Designing a minibinder against a helix-turn-helix protein

The target is a helix-turn-helix protein from Alphaproteobacteria, possibly a single domain of it: MQKSVLRAARAMLDWSQGELAERSGVSVPTIKRLEPGHGEVSARPETLRKLKLTLEAHGIVFLEKPRVGLELQVATAIASVVQGRRCVLIHTSPYEPAIAILPTDARRQAKAARRDGNEQWASSLEQAAREAEKLPLKVDS

The starting binder has 70 residues: DLEIEVDTIRFGDELYEVVTIRSKDNPRRFYVAYDPENGGYLVLLNVDGRRKIYFADTLEEAIEIIEEYL

Predicted structure:
């Protein structure tokens, strides 16, 4: 992992070094030593694994081919009623329309997200599913 | 036609002077920032609902990356 990649990944999440430390179990002094400069991060394999897994669990995807890069999955889940049916609207891009799924499907996706360590996304899906199931059904003309 | 604008963004703990690039016929915006600590360029964009960053060693490489999305 390049130092520039580590710094950029943390910045994509809008995290301080302290927040990265808290979530990864890597000390703040260690992060402050690893991030500055150019070149590869010089750390024990376990330390690199902790940092990488923490960043991935919060939506970072490390890209290697065809180009070195980073991707952050930015998604929202909102309770709604669409065409008379209770739904969870999933929005993954400001430039794409939201996708409507059933509350039961949102819970299934939350379970999978939690197994993958994406706790924030899992909680968002679960909350939206609960809220959607409580929405009144009205037919508007 | 390309629209080019100089702007300042905050990314992480620092402010970057960036070049924003946009095609008239393409709603996608690109941001190019020089990272003096690494000695290279960041190319920032949104693709398919995901924020992406690419790392380029030269400005020419950064432009090549942008051209793939135009």
């Amino acid at each position: 992992m390049q130092k520039s990649v580590l710094r950029a990944a943390r910045a994509m999440l809008d995290w301080s070094q302290g927040e990265l430390a808290e979530r990864s179990g890597v000390s703040v002094p260690t992060i402050k030593r690893l991030e500055p400069g150019h070149g590869e991060v010089s750390a024990r394999p376990e330390t690199l694994r902790k940092l990488k897994l923490t960043l991935e669990a919060h939506g970072i995807v490390f890209l290697e081919k065809p180009r070195v890069g980073l991707e952050l999955q930015v998604a929202t889940a909102i309770a709604s009623v669409v065409q008379g049916r209770r739904c969870v609207l999933i929005h993954t891009s400001p430039y794409e329309p939201a996708i409507a799924i059933l509350p039961t499907d949102a819970r299934r996706q939350a379970k999978a997200a939690r197994r993958d360590g994406n706790e924030q996304w899992a909680s968002s899906l679960e909350q939206a599913a609960r809220e959607a199931e409580k929405l009144p059904l009205k037919v508007d003309s | 036609d390309l629209e080019i604008e100089v702007d300042t963004i905050r990314f992480g703990d620092e402010l970057y002077e960036v070049v924003t690039i946009r095609s008239k016929d393409n709603p996608r915006r690109f941001y190019v920032a020089y990272d003096p600590e690494n000695g290279g360029y960041l190319v920032l964009l949104n693709v398919d609902g995901r924020r992406k960053i690419y790392f380029a060693d030269t400005l020419e490489e950064a432009i090549e990356i942008i051209e793939e999305y135009l």

All structures and effects on binding here are computed, not measured, and reflect how a structure prediction model judges the interface.

What happens if we change R to Q at position 51, in the binder's fifth strand?

Result: The modelled interface improves, and this becomes the running best. Q51 keeps the backbone hydrogen bond to target L72 and the contact with V74, and adds packing against M12. An uncharged side chain may suit these nonpolar neighbours better. Elsewhere, binder Y31 now meets target Y95, and binder N46 reaches target T92 and S93.

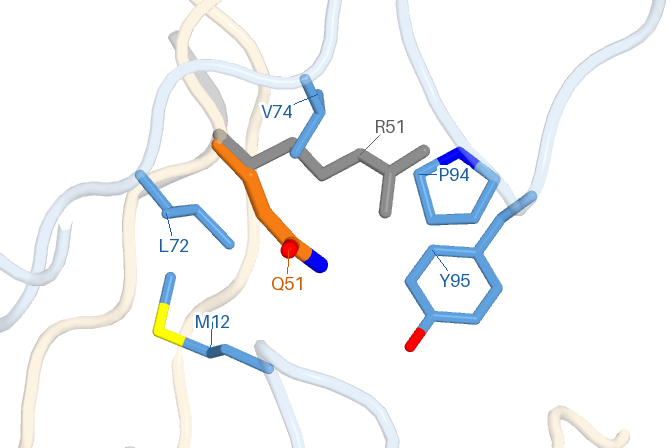
R to Q at position 51, with the old side chain (gray) overlaid on the new pose (orange) near target M12, L72 and V74 (blue). In every panel, a dashed line is a polar contact in that particular model; the description keeps to bonds found in a majority of the models.

What about R to K at position 50, next door?

Result: The ranking hardly moves, so R50 stays. Both side chains lie against target E71 and Q73 and form a salt bridge to E71, suggesting that either positive group serves.

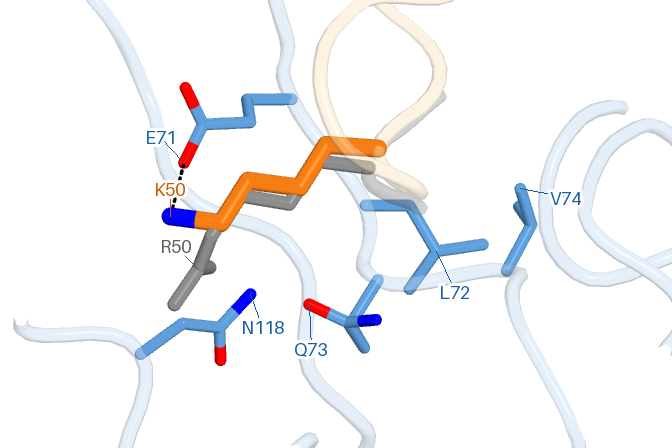
R to K at position 50, beside target E71 and Q73.

Suppose we combine F to V at position 11, in the first strand, with I to Q at position 65, in the helix?

Result: This is a far poorer predicted binder. Binder F11 rests on target A8, A11 and M12, and binder I65 on target R67, but the variant cannot be placed reliably. Lost nonpolar packing is plausible, though neither replacement can be blamed alone.

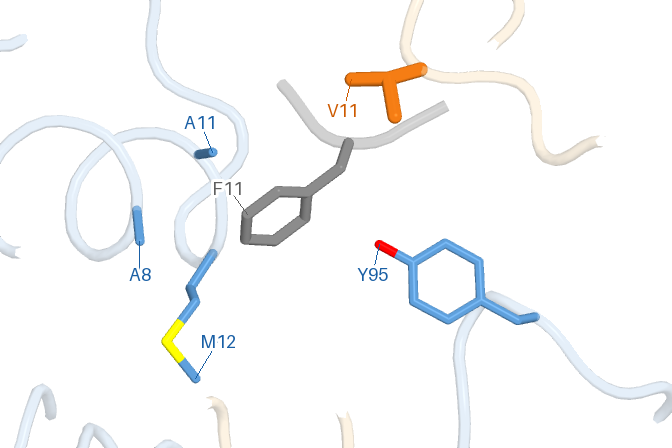
F to V at position 11, laid onto the earlier pose beside target A8, A11 and M12.

How does R to K at position 10 fare alongside Y to I at position 31, in the first and third strands?

Result: Predicted binding is about the same, and neither is kept. Binder R10's salt bridge to target D14 gives way to a faint contact with target Y95, while binder I31 leans on Y95 as the tyrosine does.

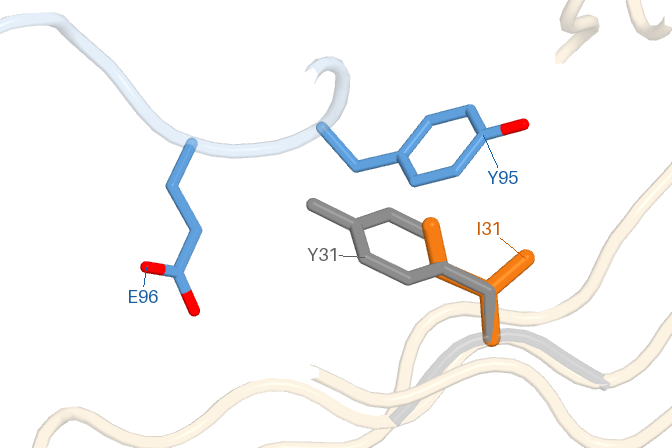
Y to I at position 31, near target Y95 and E96.

What would I to W at position 53, in the fifth strand, do?

Result: It ranks far worse. Binder I53 sits against target M12 and pairs its backbone with target L70, whereas the tryptophan variant has no dependable pose. The large ring probably does not fit between the chains.

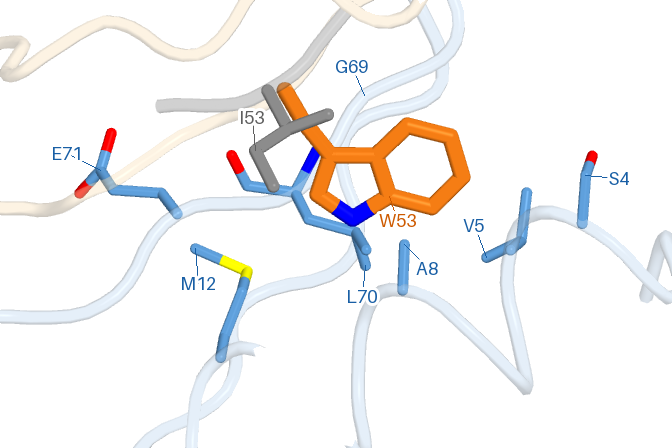
I to W at position 53, laid onto the earlier pose near target A8, M12 and L70.

And R to F at position 10?

Result: This is predicted to weaken binding. The salt bridge to target D14 disappears, and the ring only grazes target Y95. Lysine also loses that bridge in the earlier pair without penalty, so a positive or flexible side chain may matter more than the bridge itself.

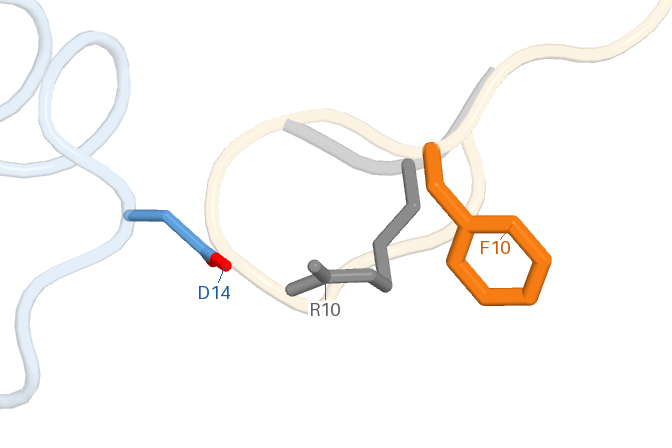
R to F at position 10, beside target D14.

How does the fifth strand respond to I to Y at position 53?

Result: The modelled interface deteriorates sharply. Tyrosine keeps the backbone bond and touches target A8 and L70 as well as M12. However, binder D35 loses its salt bridge to target R7, and binder E37 its packing against target R7 and P36. Extra bulk here seems to cost contacts elsewhere.

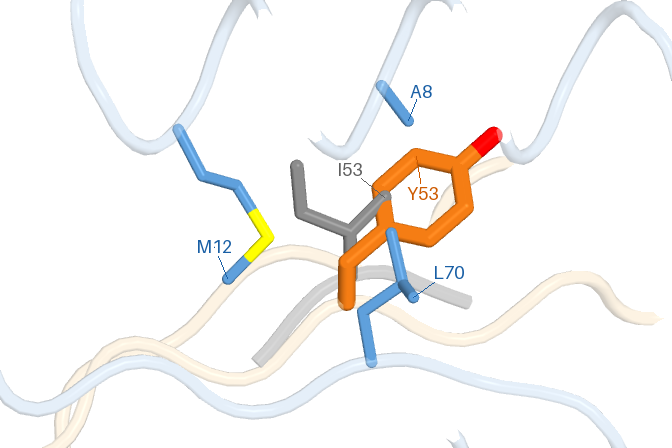
I to Y at position 53, among target A8, M12 and L70.

What if F to V at position 11 comes with E to Q at position 61, in the helix?

Result: The pair ranks far worse. Valine touches target A11 and Y95 but no longer A8 or M12, and binder Q61 gives up the salt bridge to target R67. Either loss could contribute.

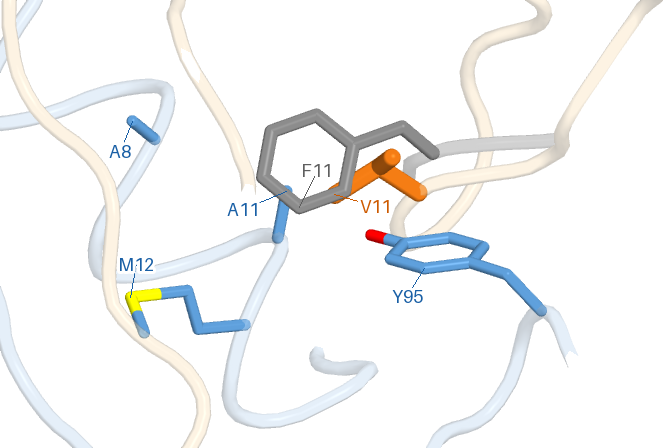
F to V at position 11, with target A8, A11, M12 and Y95.

Where do F to T at position 11 and G to W at position 49, in the loop before the fifth strand, take us?

Result: They give a much poorer predicted binder. Threonine finds no lasting contact. Binder G49's backbone hydrogen bonds to target Q73, V74 and A75 vanish, leaving tryptophan just brushing V74, and other contacts with target D14 and Y95 go too. The loop may need glycine's flexibility, but this step cannot separate that from losing F11.

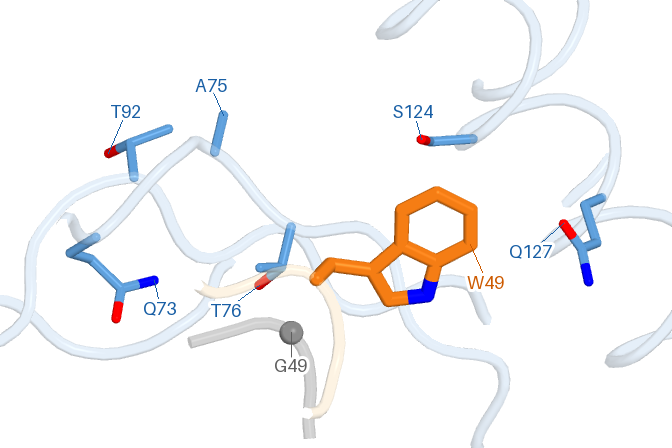
G to W at position 49, near target Q73, A75 and T92.

What do you expect from G to P at position 12, in the loop after the first strand?

Result: Binding is predicted to weaken greatly. Glycine scarcely meets target A11 and D14, while proline presses against target D14 and W15. Binder R10 loses its salt bridge and binder F11 leaves target A8 and M12, so the rigid ring probably displaces its neighbours.

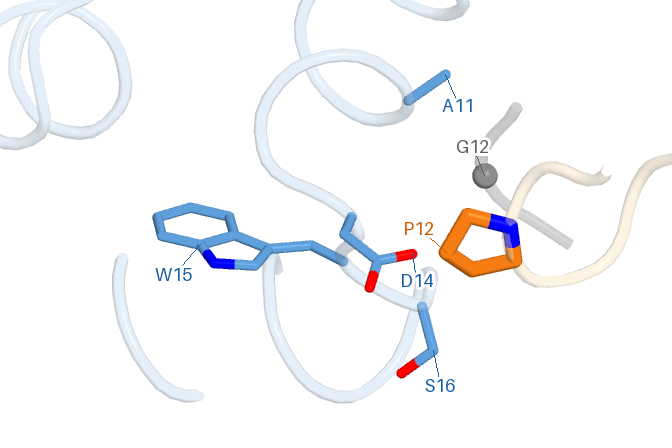
G to P at position 12, beside target A11, D14 and W15.

How about N to F at position 46, in the fourth strand, with I to V at position 53?

Result: This is a better predicted binder, and both replacements join Q51 in the running best. Position 46 trades hydrogen bonds to target T92 and S93 for packing across V74, S93, P94 and Y95, a largely nonpolar patch that should suit a ring. Binder V53 preserves isoleucine's contacts. Binder R29 also gains a salt bridge to target E96, and binder D48 a backbone hydrogen bond to target N118. The ring is a tempting explanation, but neither replacement is tested alone.

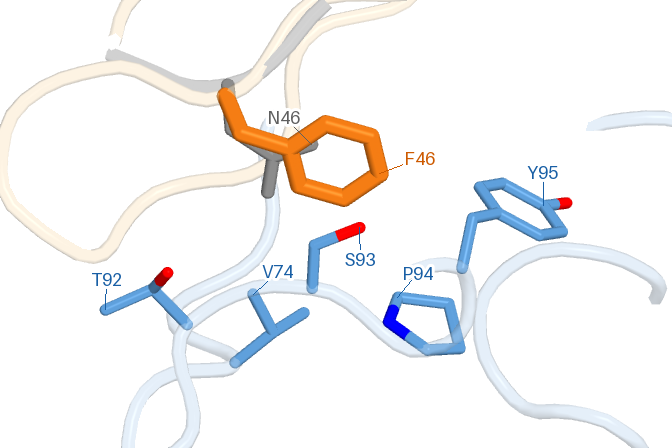
N to F at position 46, with target V74, S93, P94 and Y95.

From this design, what does K to R at position 52, in the fifth strand, do?

Result: It ranks worse. Arginine retains the salt bridge to target E71 and adds contact with L63, but the binder shifts, and its I9, R10 and R29 lose interactions with target Y95 and E96. Accommodating the larger group may drive that shift.

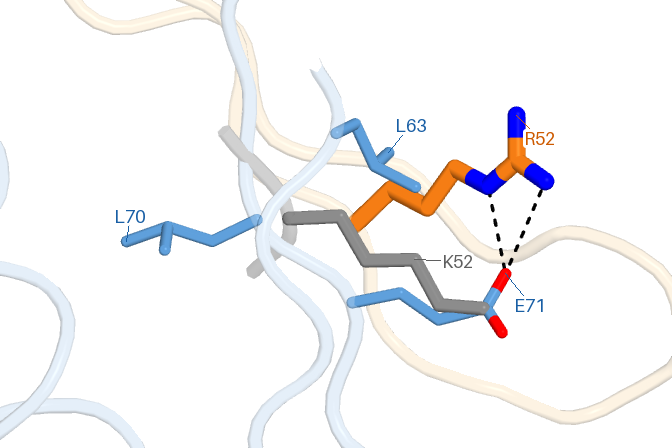
K to R at position 52, near target L63 and E71.

What of two loop replacements, N to A at position 38 and D to N at position 48?

Result: The design ranks level with the running best and is set aside. Position 38 exchanges packing against target S4 for glancing contacts with S4, R7 and H38. At position 48, a negative charge near target D116 becomes a hydrogen bond to it.

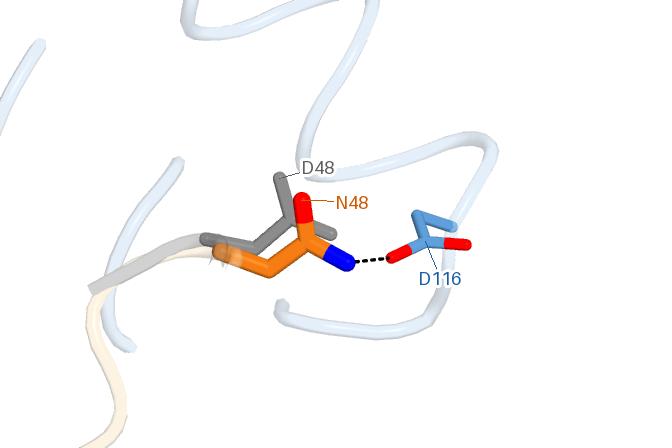
D to N at position 48, beside target D116.

What does D to N at position 48 do alone?

Result: The predicted binding is essentially unchanged, so D48 stays. The hydrogen bond to target D116 forms again, and the backbone bond to target N118 persists. Relieving the like-charge pairing apparently counts for little.

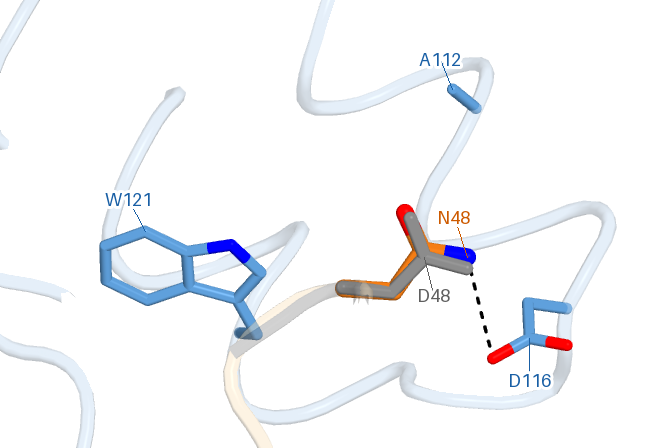
D to N at position 48, with target A112, D116 and W121.

Suppose N to A at position 38 instead accompanies K to R at position 52?

Result: The modelled interface deteriorates badly. Binder A38 only skims the target, while binder R52 again reaches target L63, with a shifted pose and the same losses at target Y95 and E96. The contacts do not explain why the drop exceeds that for arginine alone.

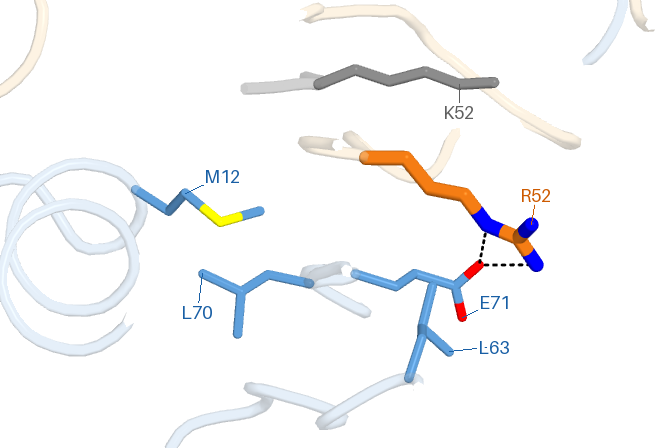
K to R at position 52, among target M12, L63, L70 and E71.

How does R to K at position 50 behave in the current running best?

Result: It ranks about equally and is not adopted. The salt bridge to target E71 survives, while contact moves from target N118 to L72 and Q73.

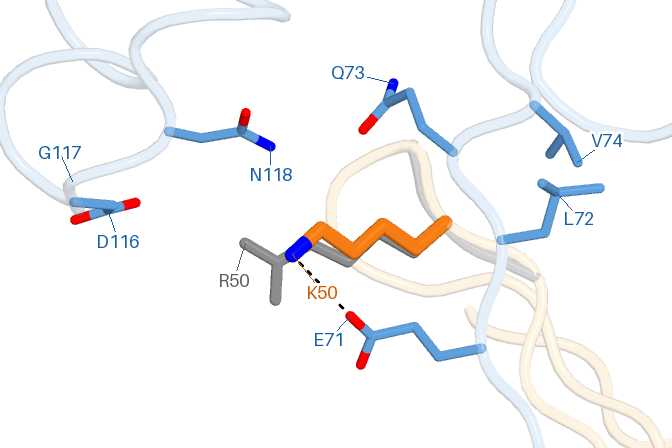
R to K at position 50, near target E71, Q73 and N118.

And N to A at position 38 together with R to K at position 50?

Result: The modelled interface holds steady, and the running best stands. Lysine still pairs with target E71. Alanine makes only light contacts, and binder E37 loses packing against target P36 and a hydrogen bond to G37, which suggests these are dispensable.

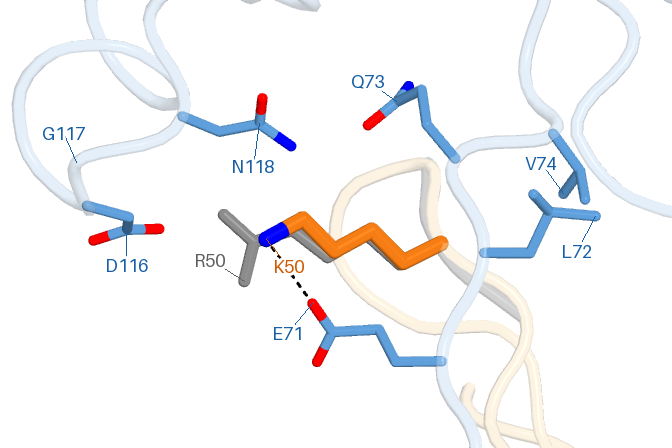
R to K at position 50, with target E71, L72 and Q73.

The best design overall carries R to Q at position 51, N to F at position 46 and I to V at position 53. It ranks far better than the start and has a confidently predicted interface.

Its sequence is: DLEIEVDTIRFGDELYEVVTIRSKDNPRRFYVAYDPENGGYLVLLFVDGRQKVYFADTLEEAIEIIEEYL

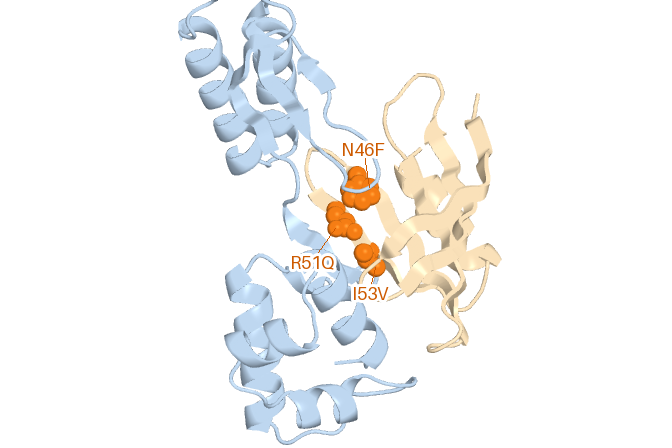
The final complex, with the target pale blue, the binder pale orange and the replaced side chains as orange spheres.

So what does this target want? The predictions favor a binder strand whose backbone pairs with target L72 and L70, preceded by glycine at position 49. Along it they favor arginine or lysine at 50 and lysine at 52 facing target E71, with glutamine at 51 and a compact branched residue at 53 against target M12. They also favor keeping binder F11 on the target helix bearing A8, A11 and M12, followed by glycine at 12. Binder F46 covers target V74, P94 and Y95, though its benefit is seen only together with V53.

Binder Y54 and F55 supply further packing, and acidic binder residues pair with target R7, R10 and R67, but none is tested alone. Positions 38 and 48 appear more forgiving. The predictions argue against large rings at 53, phenylalanine at 10, proline at 12 and arginine at 52, and against every tested combination that shrinks F11, including the one with tryptophan at 49. Several of these add local contacts while losing others, so judge each replacement across the whole modelled interface.